Antibody loops on a mixed greasy and charged face of an acetyltransferase

The target was a GNAT-family acetyltransferase from Bacillota, and the binder was an antibody Fv. The site posed a mixed chemical problem. One target helix offered greasy Ile26, Ile30 and Ala34 beside charged Glu29, Lys33, Glu37 and Arg41. Next to it lay the start of the chain, Met1 to Thr5, and a loop from Leu15 to Glu19 that included Tyr16. A binder had to cover the greasy patches without leaving charges unpaired or facing their like. All structures and all changes in binding described here came from a structure prediction model; nothing was measured in the lab.

HC is the heavy chain and LC the light chain, each numbered sequentially from its first residue.

Target: MAAETFGNWLEIEYLYVSEDLRGQGIGSEILCKAEQEARERKCKYSFVNTFQFQAPDFYKKHGYKEVFALKEYPYTGERYYYTKDL
Starting design: VH: QVQLQESGPGLVKPSETLSLTCAVSGHSIISDYFWGWIRQPPGRGLEWIGSIHYSGYTDTNPSLKSRATISVDTSKNQFSLKLNSVTAADTAVYYCARIYGDIMIHDYWGQGTLVTVSS VL: DIQLTQSPSFLSASVGDRVTIICRASQGILFLLAWYQQKPGKAPKLLIYAADYLHSGVPSRFSGSGSGTEFTLTISSLQPEDFATYYCQQVSRLPLTFGQGTKVEIK

Computed backbone of the complex, before any changes:
Amino acid sequence: MAAETFGNWLEIEYLYVSEDLRGQGIGSEILCKAEQEARERKCKYSFVNTFQFQAPDFYKKHGYKEVFALKEYPYTGERYYYTKDL
Amino acid sequence: QVQLQESGPGLVKPSETLSLTCAVSGHSIISDYFWGWIRQPPGRGLEWIGSIHYSGYTDTNPSLKSRATISVDTSKNQFSLKLNSVTAADTAVYYCARIYGDIMIHDYWGQGTLVTVSS
Amino acid sequence: DIQLTQSPSFLSASVGDRVTIICRASQGILFLLAWYQQKPGKAPKLLIYAADYLHSGVPSRFSGSGSGTEFTLTISSLQPEDFATYYCQQVSRLPLTFGQGTKVEIK
Repeated sequence: MAAETFGNWLEIEYLYVSEDLRGQGIGSEILCKAEQEARERKCKYSFVNTFQFQAPDFYKKHGYKEVFALKEYPYTGERYYYTKDL
Repeated sequence: QVQLQESGPGLVKPSETLSLTCAVSGHSIISDYFWGWIRQPPGRGLEWIGSIHYSGYTDTNPSLKSRATISVDTSKNQFSLKLNSVTAADTAVYYCARIYGDIMIHDYWGQGTLVTVSS
Repeated sequence: DIQLTQSPSFLSASVGDRVTIICRASQGILFLLAWYQQKPGKAPKLLIYAADYLHSGVPSRFSGSGSGTEFTLTISSLQPEDFATYYCQQVSRLPLTFGQGTKVEIK
């Protein structure tokens, strides 16, 4: 996960759940850890951008909502942007 | 088992282009991982060069962005680094690595290849 | 760019010693720090990720702690195979950056 806090926002750039770790819940633990630290820093919102390969349903399961998507990015992929109220 | 192997010329002349390829075996480059390049000048620390996803998405260290190009060849299960206009400061051991995206860690590394920039 | 500064740069220790290495970040990086071990002529090997998670296959004498700007790698009882150089890496912000390294030598 690449992430930082900026004012009221937690910004997550690179979090995905790999096939090797999907059954262990490590992605959920890391996301929850980041959200908790952001709440302790008084952040109000979380923002994540992901590629199509980075399990978009994982973020939806954790209460994120899709706000934007890019098709054919940069060539054959897709990039998704999600937010969540903390 | 995932294995990464760097290849390319060990000696490059100043002002020329350093060109390296990483062959990935035991795992498809068409996957959820990022693929990275890291270098280490002899006796010194590590510098992250950049990474690529098989879709063509790249990130490159701003210190090298004007000279460095990272590319992928999915048909050969390989990714590559080109570094233009090299100087003696580019002499280093170059590593390729798999980047595990949940925490952006480099969990499998190639053995490294020394590239010397000298006349 | 986020600068990581390790303390100490060099450490002399005996087998069985408790060793502590500190990594300080120039700005807050939450828990987004990894530790690597590198032996001469070898690629770095991942030890710790997310500040305090032990990577698979790494002996339990290694542990990590910290959040924000200060992080610690601890070896509870140094073994002969632990004489190496240790690097911290931040993964909070691009470009990814490494500390300058801490070389652990035999006393």

The starting design was the first incumbent. Its HC Met104, in the third heavy loop, packed against target Met1 and Tyr14. The first mutant carried one substitution there, HC p.Met104Tyr. The modelled interaction was essentially unchanged, so the incumbent stayed. Tyr104 still packed on Tyr14 but let go of Met1; either side chain could probably cover the target's tyrosine.

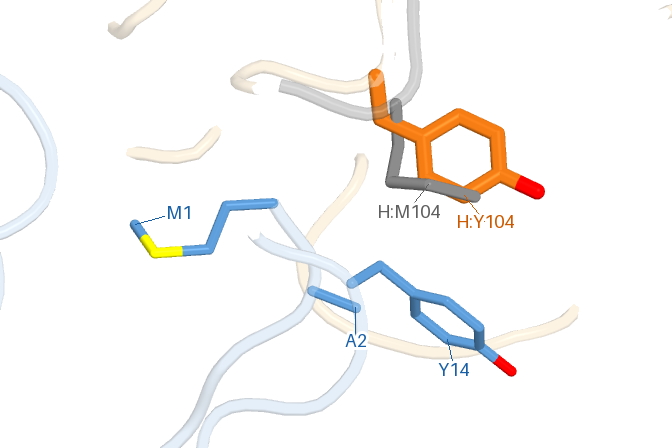
HC p.Met104Tyr, with the old side chain in gray, the new one in orange and target residues Met1, Ala2 and Tyr14 in blue. These views use one predicted model apiece and draw its polar contacts as dashes; only those that persist from model to model count as bonds in the text.

The next mutant combined HC p.Gly56His, HC p.Tyr57Phe, LC p.Phe31Gln and LC p.Arg93Ile. HC Tyr57 had hydrogen-bonded to target Tyr14 and packed around it, Gly56 sat near Pro74, LC Phe31 lay along the helix from Ile30 to Glu37, and LC Arg93 formed a salt bridge with Glu4. The modelled interaction got weaker, and the incumbent stayed. The model gave no reliable placement for the new side chains. Ile93 could not have paired with Glu4, which may have contributed, but the four effects cannot be separated.

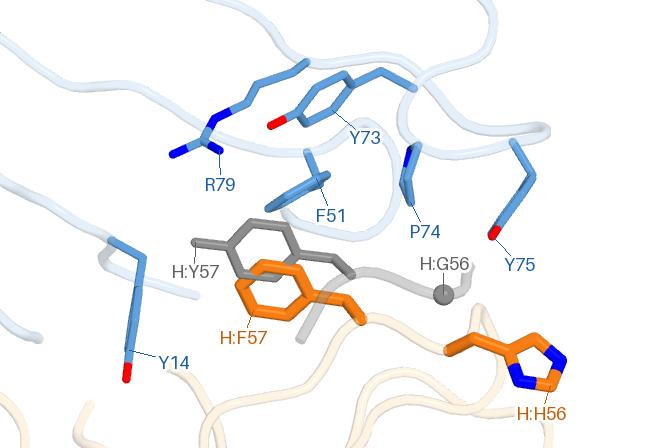
HC p.Tyr57Phe and HC p.Gly56His near target residues Tyr14, Phe51, Tyr73, Pro74 and Arg79.

Another set of four followed: HC p.Ile99Leu, LC p.Leu30Ile, LC p.Phe31Tyr and LC p.Arg93Glu. HC Ile99 had only brushed Tyr16, LC Leu30 had packed on Arg41, and Phe31 and Arg93 held the helix and Glu4 as before. This combination was computed to be unfavorable and was not carried forward. Its contacts could not be read with confidence. A plausible contributor was Glu93, which would have put a negative charge where Arg93 had paired with a negative target residue.

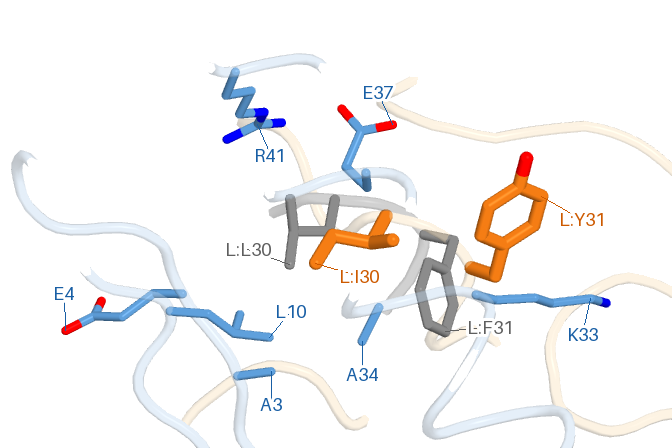
LC p.Phe31Tyr and LC p.Leu30Ile near target residues Ala3, Lys33, Ala34, Glu37 and Arg41.

The incumbent then received HC p.Tyr33Phe, HC p.Arg98Lys, LC p.Phe31Gly and LC p.Tyr49Arg. HC Tyr33 had hydrogen-bonded to target Asp20, which HC Arg98 approached only loosely; LC Tyr49 sat at the edge of Ile26, and Phe31 covered the helix. Again the modelled interaction weakened, and the changes were dropped. No trustworthy arrangement emerged for the mutant. Glycine has no side chain with which to replace the greasy cover of Phe31, a likely but unisolated part of the loss.

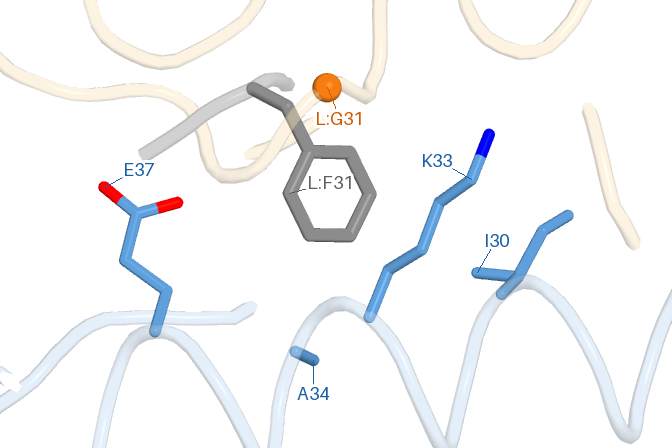
LC p.Phe31Gly near target residues Ile30, Lys33, Ala34 and Glu37.

A single substitution, HC p.Phe34Gln, came next. Phe34, in the first heavy loop, had packed on target Tyr14 and Phe51. There was no real change in the modelled interaction, and the incumbent was kept. Gln34 merely grazed Tyr14, while HC Tyr100 picked up packing on Ile26, which may have offset the lost aromatic contact.

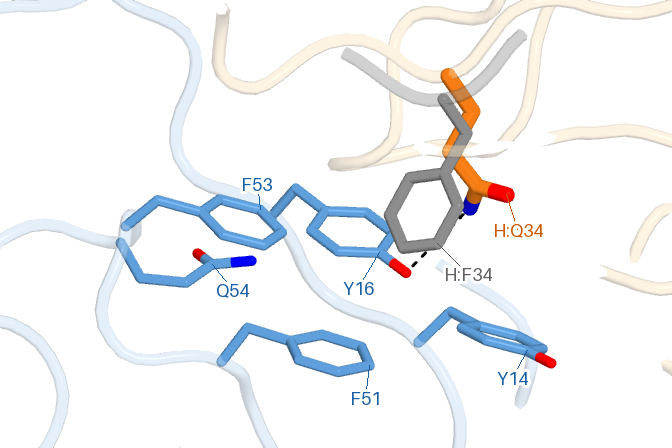
HC p.Phe34Gln near target residues Tyr14, Tyr16, Phe51, Phe53 and Gln54.

Two greasy residues then became acidic: HC p.Ile103Glu and LC p.Leu94Asp. HC Ile103 had packed on target Ile30, and LC Leu94 on Tyr14. The pair was computed to be unfavorable, so neither substitution was retained. The new side chains had no dependable position in the model. Burying a charge against a greasy surface such as Ile30 is generally costly, which probably mattered here.

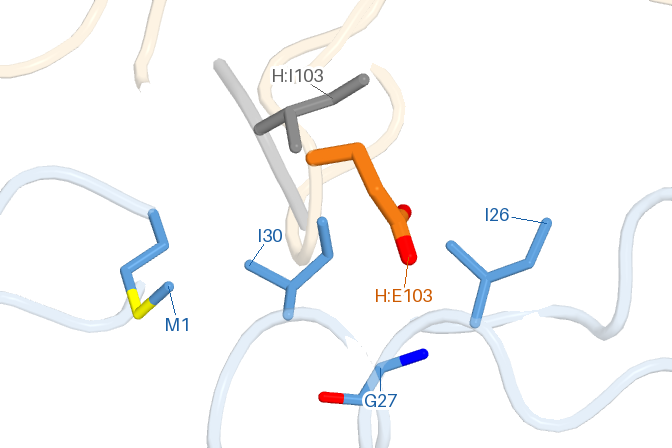
HC p.Ile103Glu near target residues Met1, Ile26, Gly27 and Ile30.

The following mutant joined HC p.Phe34Tyr to LC p.Ser92Tyr. Phe34 had its packing on Tyr14 and Phe51; LC Ser92, in the third light loop, had hydrogen-bonded to the backbone of target Ala3 through both its own backbone and its side chain. The modelled interaction became weaker, leaving the incumbent in place. The contacts of both tyrosines remained unclear. Tyrosine is much bulkier than serine and may have crowded the strand at position 92.

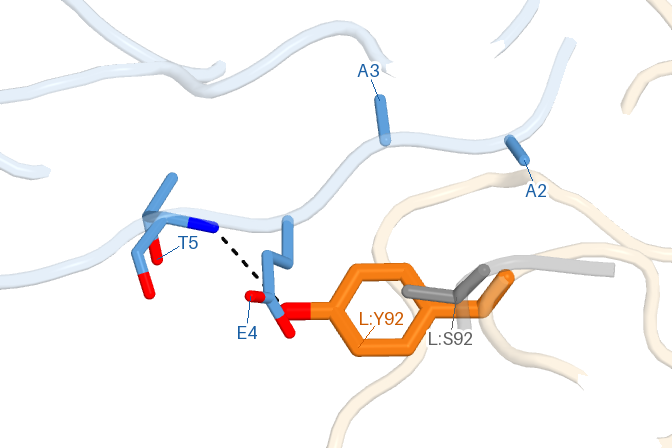
LC p.Ser92Tyr near target residues Ala2, Ala3, Glu4 and Thr5.

Four substitutions were then made together: HC p.Tyr100Phe, HC p.Asp102Glu, LC p.Leu30Phe and LC p.Ser92Gln. HC Tyr100 had packed on Ser18 and Leu21; HC Asp102 had bonded to Met1 and to the loop at Tyr16 and Val17; LC Leu30 had touched Arg41, and Ser92 had held Ala3. The modelled interaction got stronger, and all four were carried forward. Phe30 now packed across Ala3, Thr5, Leu10, Ala34, Glu37 and Arg41. Glu102 reached Gly27, Gln92 kept a side-chain hydrogen bond to the backbone of Ala3, and Phe100 stayed on Ser18. The larger aromatic surface at position 30 may have helped, though no one change can claim the gain.

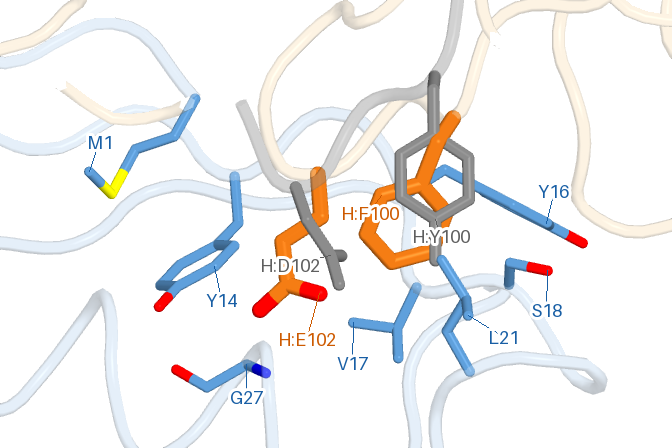
HC p.Asp102Glu and HC p.Tyr100Phe near target residues Met1, Tyr14, Tyr16, Val17, Ser18 and Gly27.

On this new incumbent, HC p.Gly101Arg, LC p.Phe30Pro, LC p.Tyr53Phe and LC p.Val91Tyr were combined. HC Gly101 had shared a backbone hydrogen bond with Met1, Phe30 had its broad packing, LC Tyr53 had packed on Glu29, Ile30 and Lys33, and Val91 lay close to Met1. The modelled interaction became much weaker, and the set was discarded. The model could not place the new residues securely. Arginine is far larger than glycine and may have disturbed the tight approach to Met1.

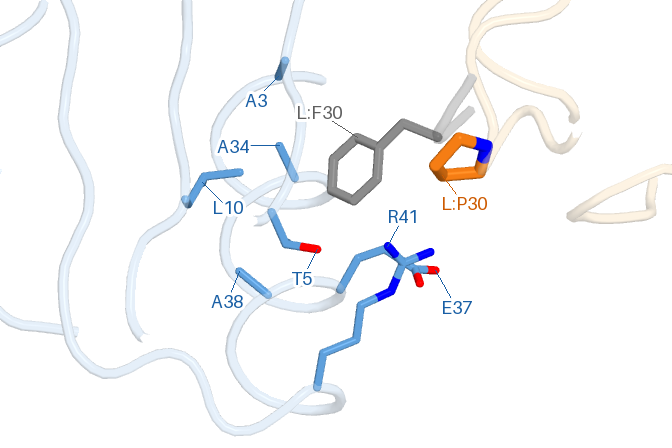
LC p.Phe30Pro near target residues Ala3, Thr5, Leu10, Ala34, Glu37 and Arg41.

HC p.Ile99Thr was tried alone. Ile99, in the third heavy loop, had no steady contact with the target. The substitution was computed to be strongly favorable, and Thr99 entered the incumbent. It touched nothing on the target either, but the whole pose shifted. HC Asp32 gained a hydrogen bond to the backbone of Glu19, Glu102 packed on Ile26, and LC Tyr49 bonded to Glu29, while HC Tyr57 lost its packing on Phe51 and Pro74. The effect was presumably indirect; the contacts do not show how threonine caused it.

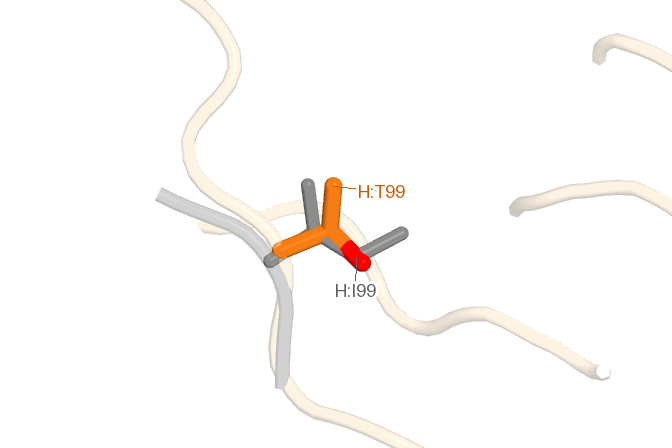
HC p.Ile99Thr, with the old binder laid onto the new pose and no target residue close enough to be drawn.

Next came HC p.Gly101Ser with LC p.Phe30Tyr. In the shifted pose Gly101 only skimmed Tyr16, and Phe30 retained its wide packing. The modelled interaction weakened, so both were left out. Tyr30 preserved that packing and even added hydrogen bonds to the backbone of Ala34 and Ala38. Elsewhere, however, Asp32 lost its bond to Glu19, and Glu102 lost Tyr16 and Ser18. Ser101 now packed on Tyr16, and its added bulk may have displaced these neighbors.

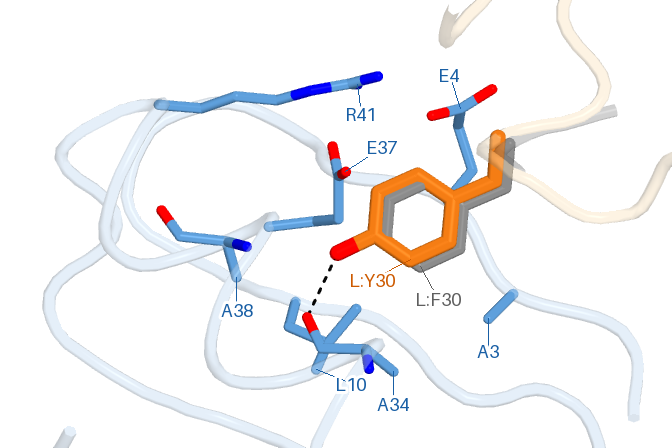
LC p.Phe30Tyr near target residues Ala3, Leu10, Ala34, Glu37, Ala38 and Arg41.

HC p.Tyr57Thr and LC p.Val91Thr were introduced together. Since the shift, Tyr57 had had no steady target contact, and Val91 was only near Met1. The pair was computed to be favorable, and both joined the incumbent. Neither threonine made a notable contact of its own; the one visible gain was a hydrogen bond from the backbone of LC Ala50 to Lys33. That hardly explains the result, and the two contributions were not separated.

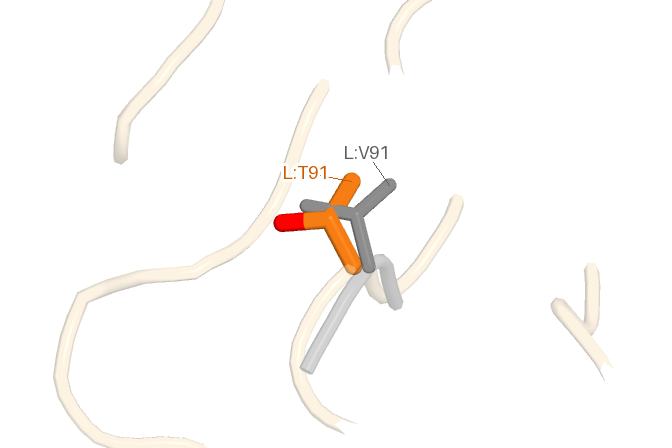
LC p.Val91Thr, with no target residue close enough to be drawn.

LC p.Gln92Ser tested position 92 by itself. Gln92 had packed on Ala2 and hydrogen-bonded to the backbone of Ala3. The modelled interaction got weaker, and Gln92 was kept. Ser92 came close to Met1 and Ala2 without a firm contact, Glu102 lost Gly27, and Ala50 lost its bond to Lys33. In this pose serine was probably too short to hold Ala3.

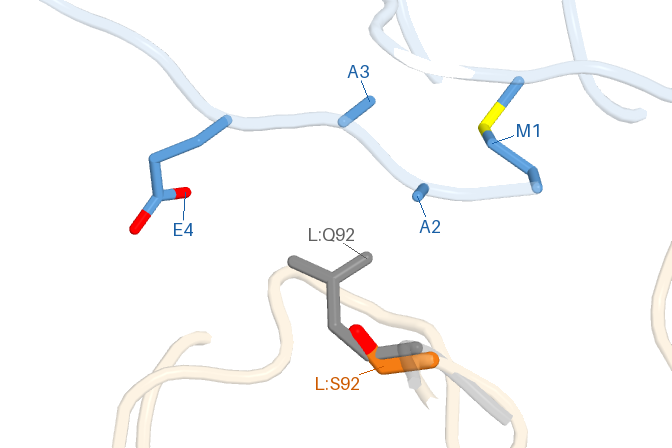
LC p.Gln92Ser near target residues Met1, Ala2, Ala3 and Glu4.

Four substitutions followed: HC p.Asp32His, HC p.Glu102Gln, HC p.Ile103Tyr and LC p.Gln92Met. Asp32 had bonded to Tyr16 and Glu19, Glu102 to Met1 and Ser18, and Gln92 to Ala3, while Ile103 had packed on Ile26 and Ile30. This mutant was computed to be strongly unfavorable and was rejected. Its new contacts were too uncertain to interpret. Methionine cannot replace the side-chain hydrogen bond of Gln92, one possible factor among four.

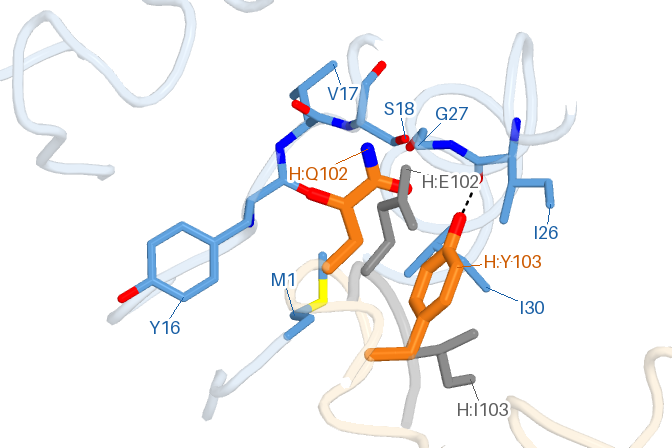
HC p.Glu102Gln and HC p.Ile103Tyr near target residues Met1, Tyr16, Ser18, Ile26, Gly27 and Ile30.

HC p.Phe100Trp was then paired with LC p.Phe30Ser. Phe100 had packed on Ile26, and Phe30 on its broad patch from Ala3 to Arg41. The modelled interaction became much weaker, and the incumbent stood. Trp100 still packed on Ile26, but Ser30 barely reached Ala3, and contacts by Asp32, Ile103 and Ala50 were lost. Losing the greasy surface of Phe30 was a likely cause, though the tryptophan was not tested separately.

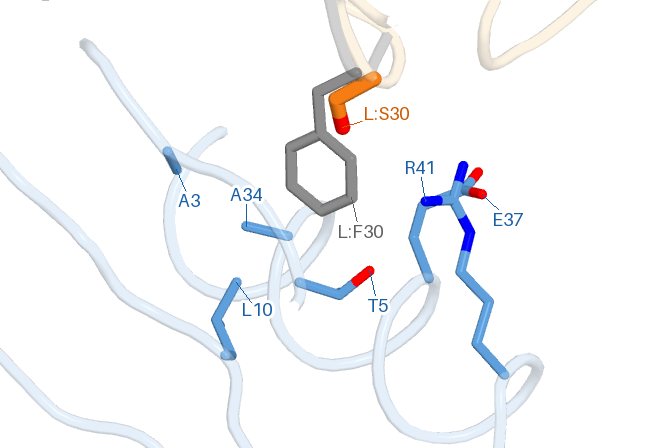
LC p.Phe30Ser near target residues Ala3, Thr5, Leu10, Ala34, Glu37 and Arg41.

The best design overall was therefore the incumbent carrying HC Thr57, Thr99, Phe100 and Glu102 with LC Phe30, Thr91 and Gln92. Its modelled interaction was far stronger than that of the starting design, although the model was only moderately confident in the interface.

Final design: VH: QVQLQESGPGLVKPSETLSLTCAVSGHSIISDYFWGWIRQPPGRGLEWIGSIHYSGTTDTNPSLKSRATISVDTSKNQFSLKLNSVTAADTAVYYCARTFGEIMIHDYWGQGTLVTVSS VL: DIQLTQSPSFLSASVGDRVTIICRASQGIFFLLAWYQQKPGKAPKLLIYAADYLHSGVPSRFSGSGSGTEFTLTISSLQPEDFATYYCQQTQRLPLTFGQGTKVEIK

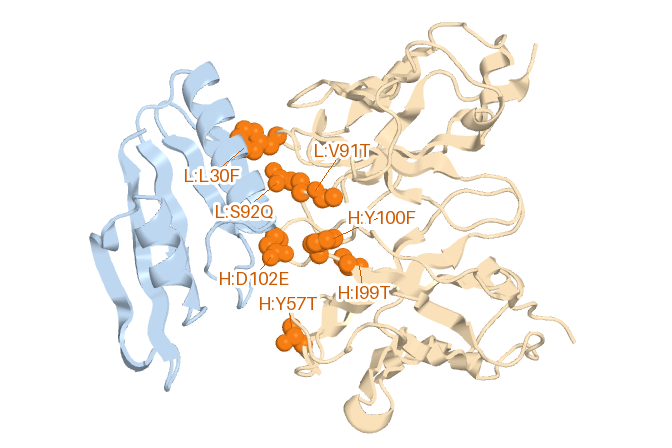
The whole final complex, with the target in pale blue, the binder in pale orange and the side chains that differ from the start as orange spheres.

What did this target want from a binder? The predictions favored a broad aromatic at LC 30, where phenylalanine covered Ala3, Leu10, Ala34 and the greasy parts of Glu37 and Arg41. Isoleucine, proline, tyrosine and serine all appeared in weaker mutants, but always with other changes. LC Phe31 likewise kept its place on the helix, and glutamine, tyrosine and glycine there fell in mixed sets. At LC 92, glutamine suited the backbone of Ala3, and its advantage over serine was isolated in the later pose. HC 103 favored a greasy, modest side chain against Ile26 and Ile30, since glutamate and tyrosine both sat in losing combinations. HC Glu102 served the junction of Met1, Ser18 and Gly27, and HC Asp32 bonded to Tyr16 and Glu19 despite the like charge nearby.

Charge needed matching: LC Asp52 paired with Lys33, and LC Arg93 with an acidic residue, first Glu4 and finally Glu13. The predictions gave no support for acid or a greasy residue at LC 93, or for added bulk at HC Gly101, though none of these was tested alone. HC 34 and HC 104 tolerated single changes. The clearest single gain, HC Thr99, came from a residue that never touched the target, so positions behind the interface also deserve attention.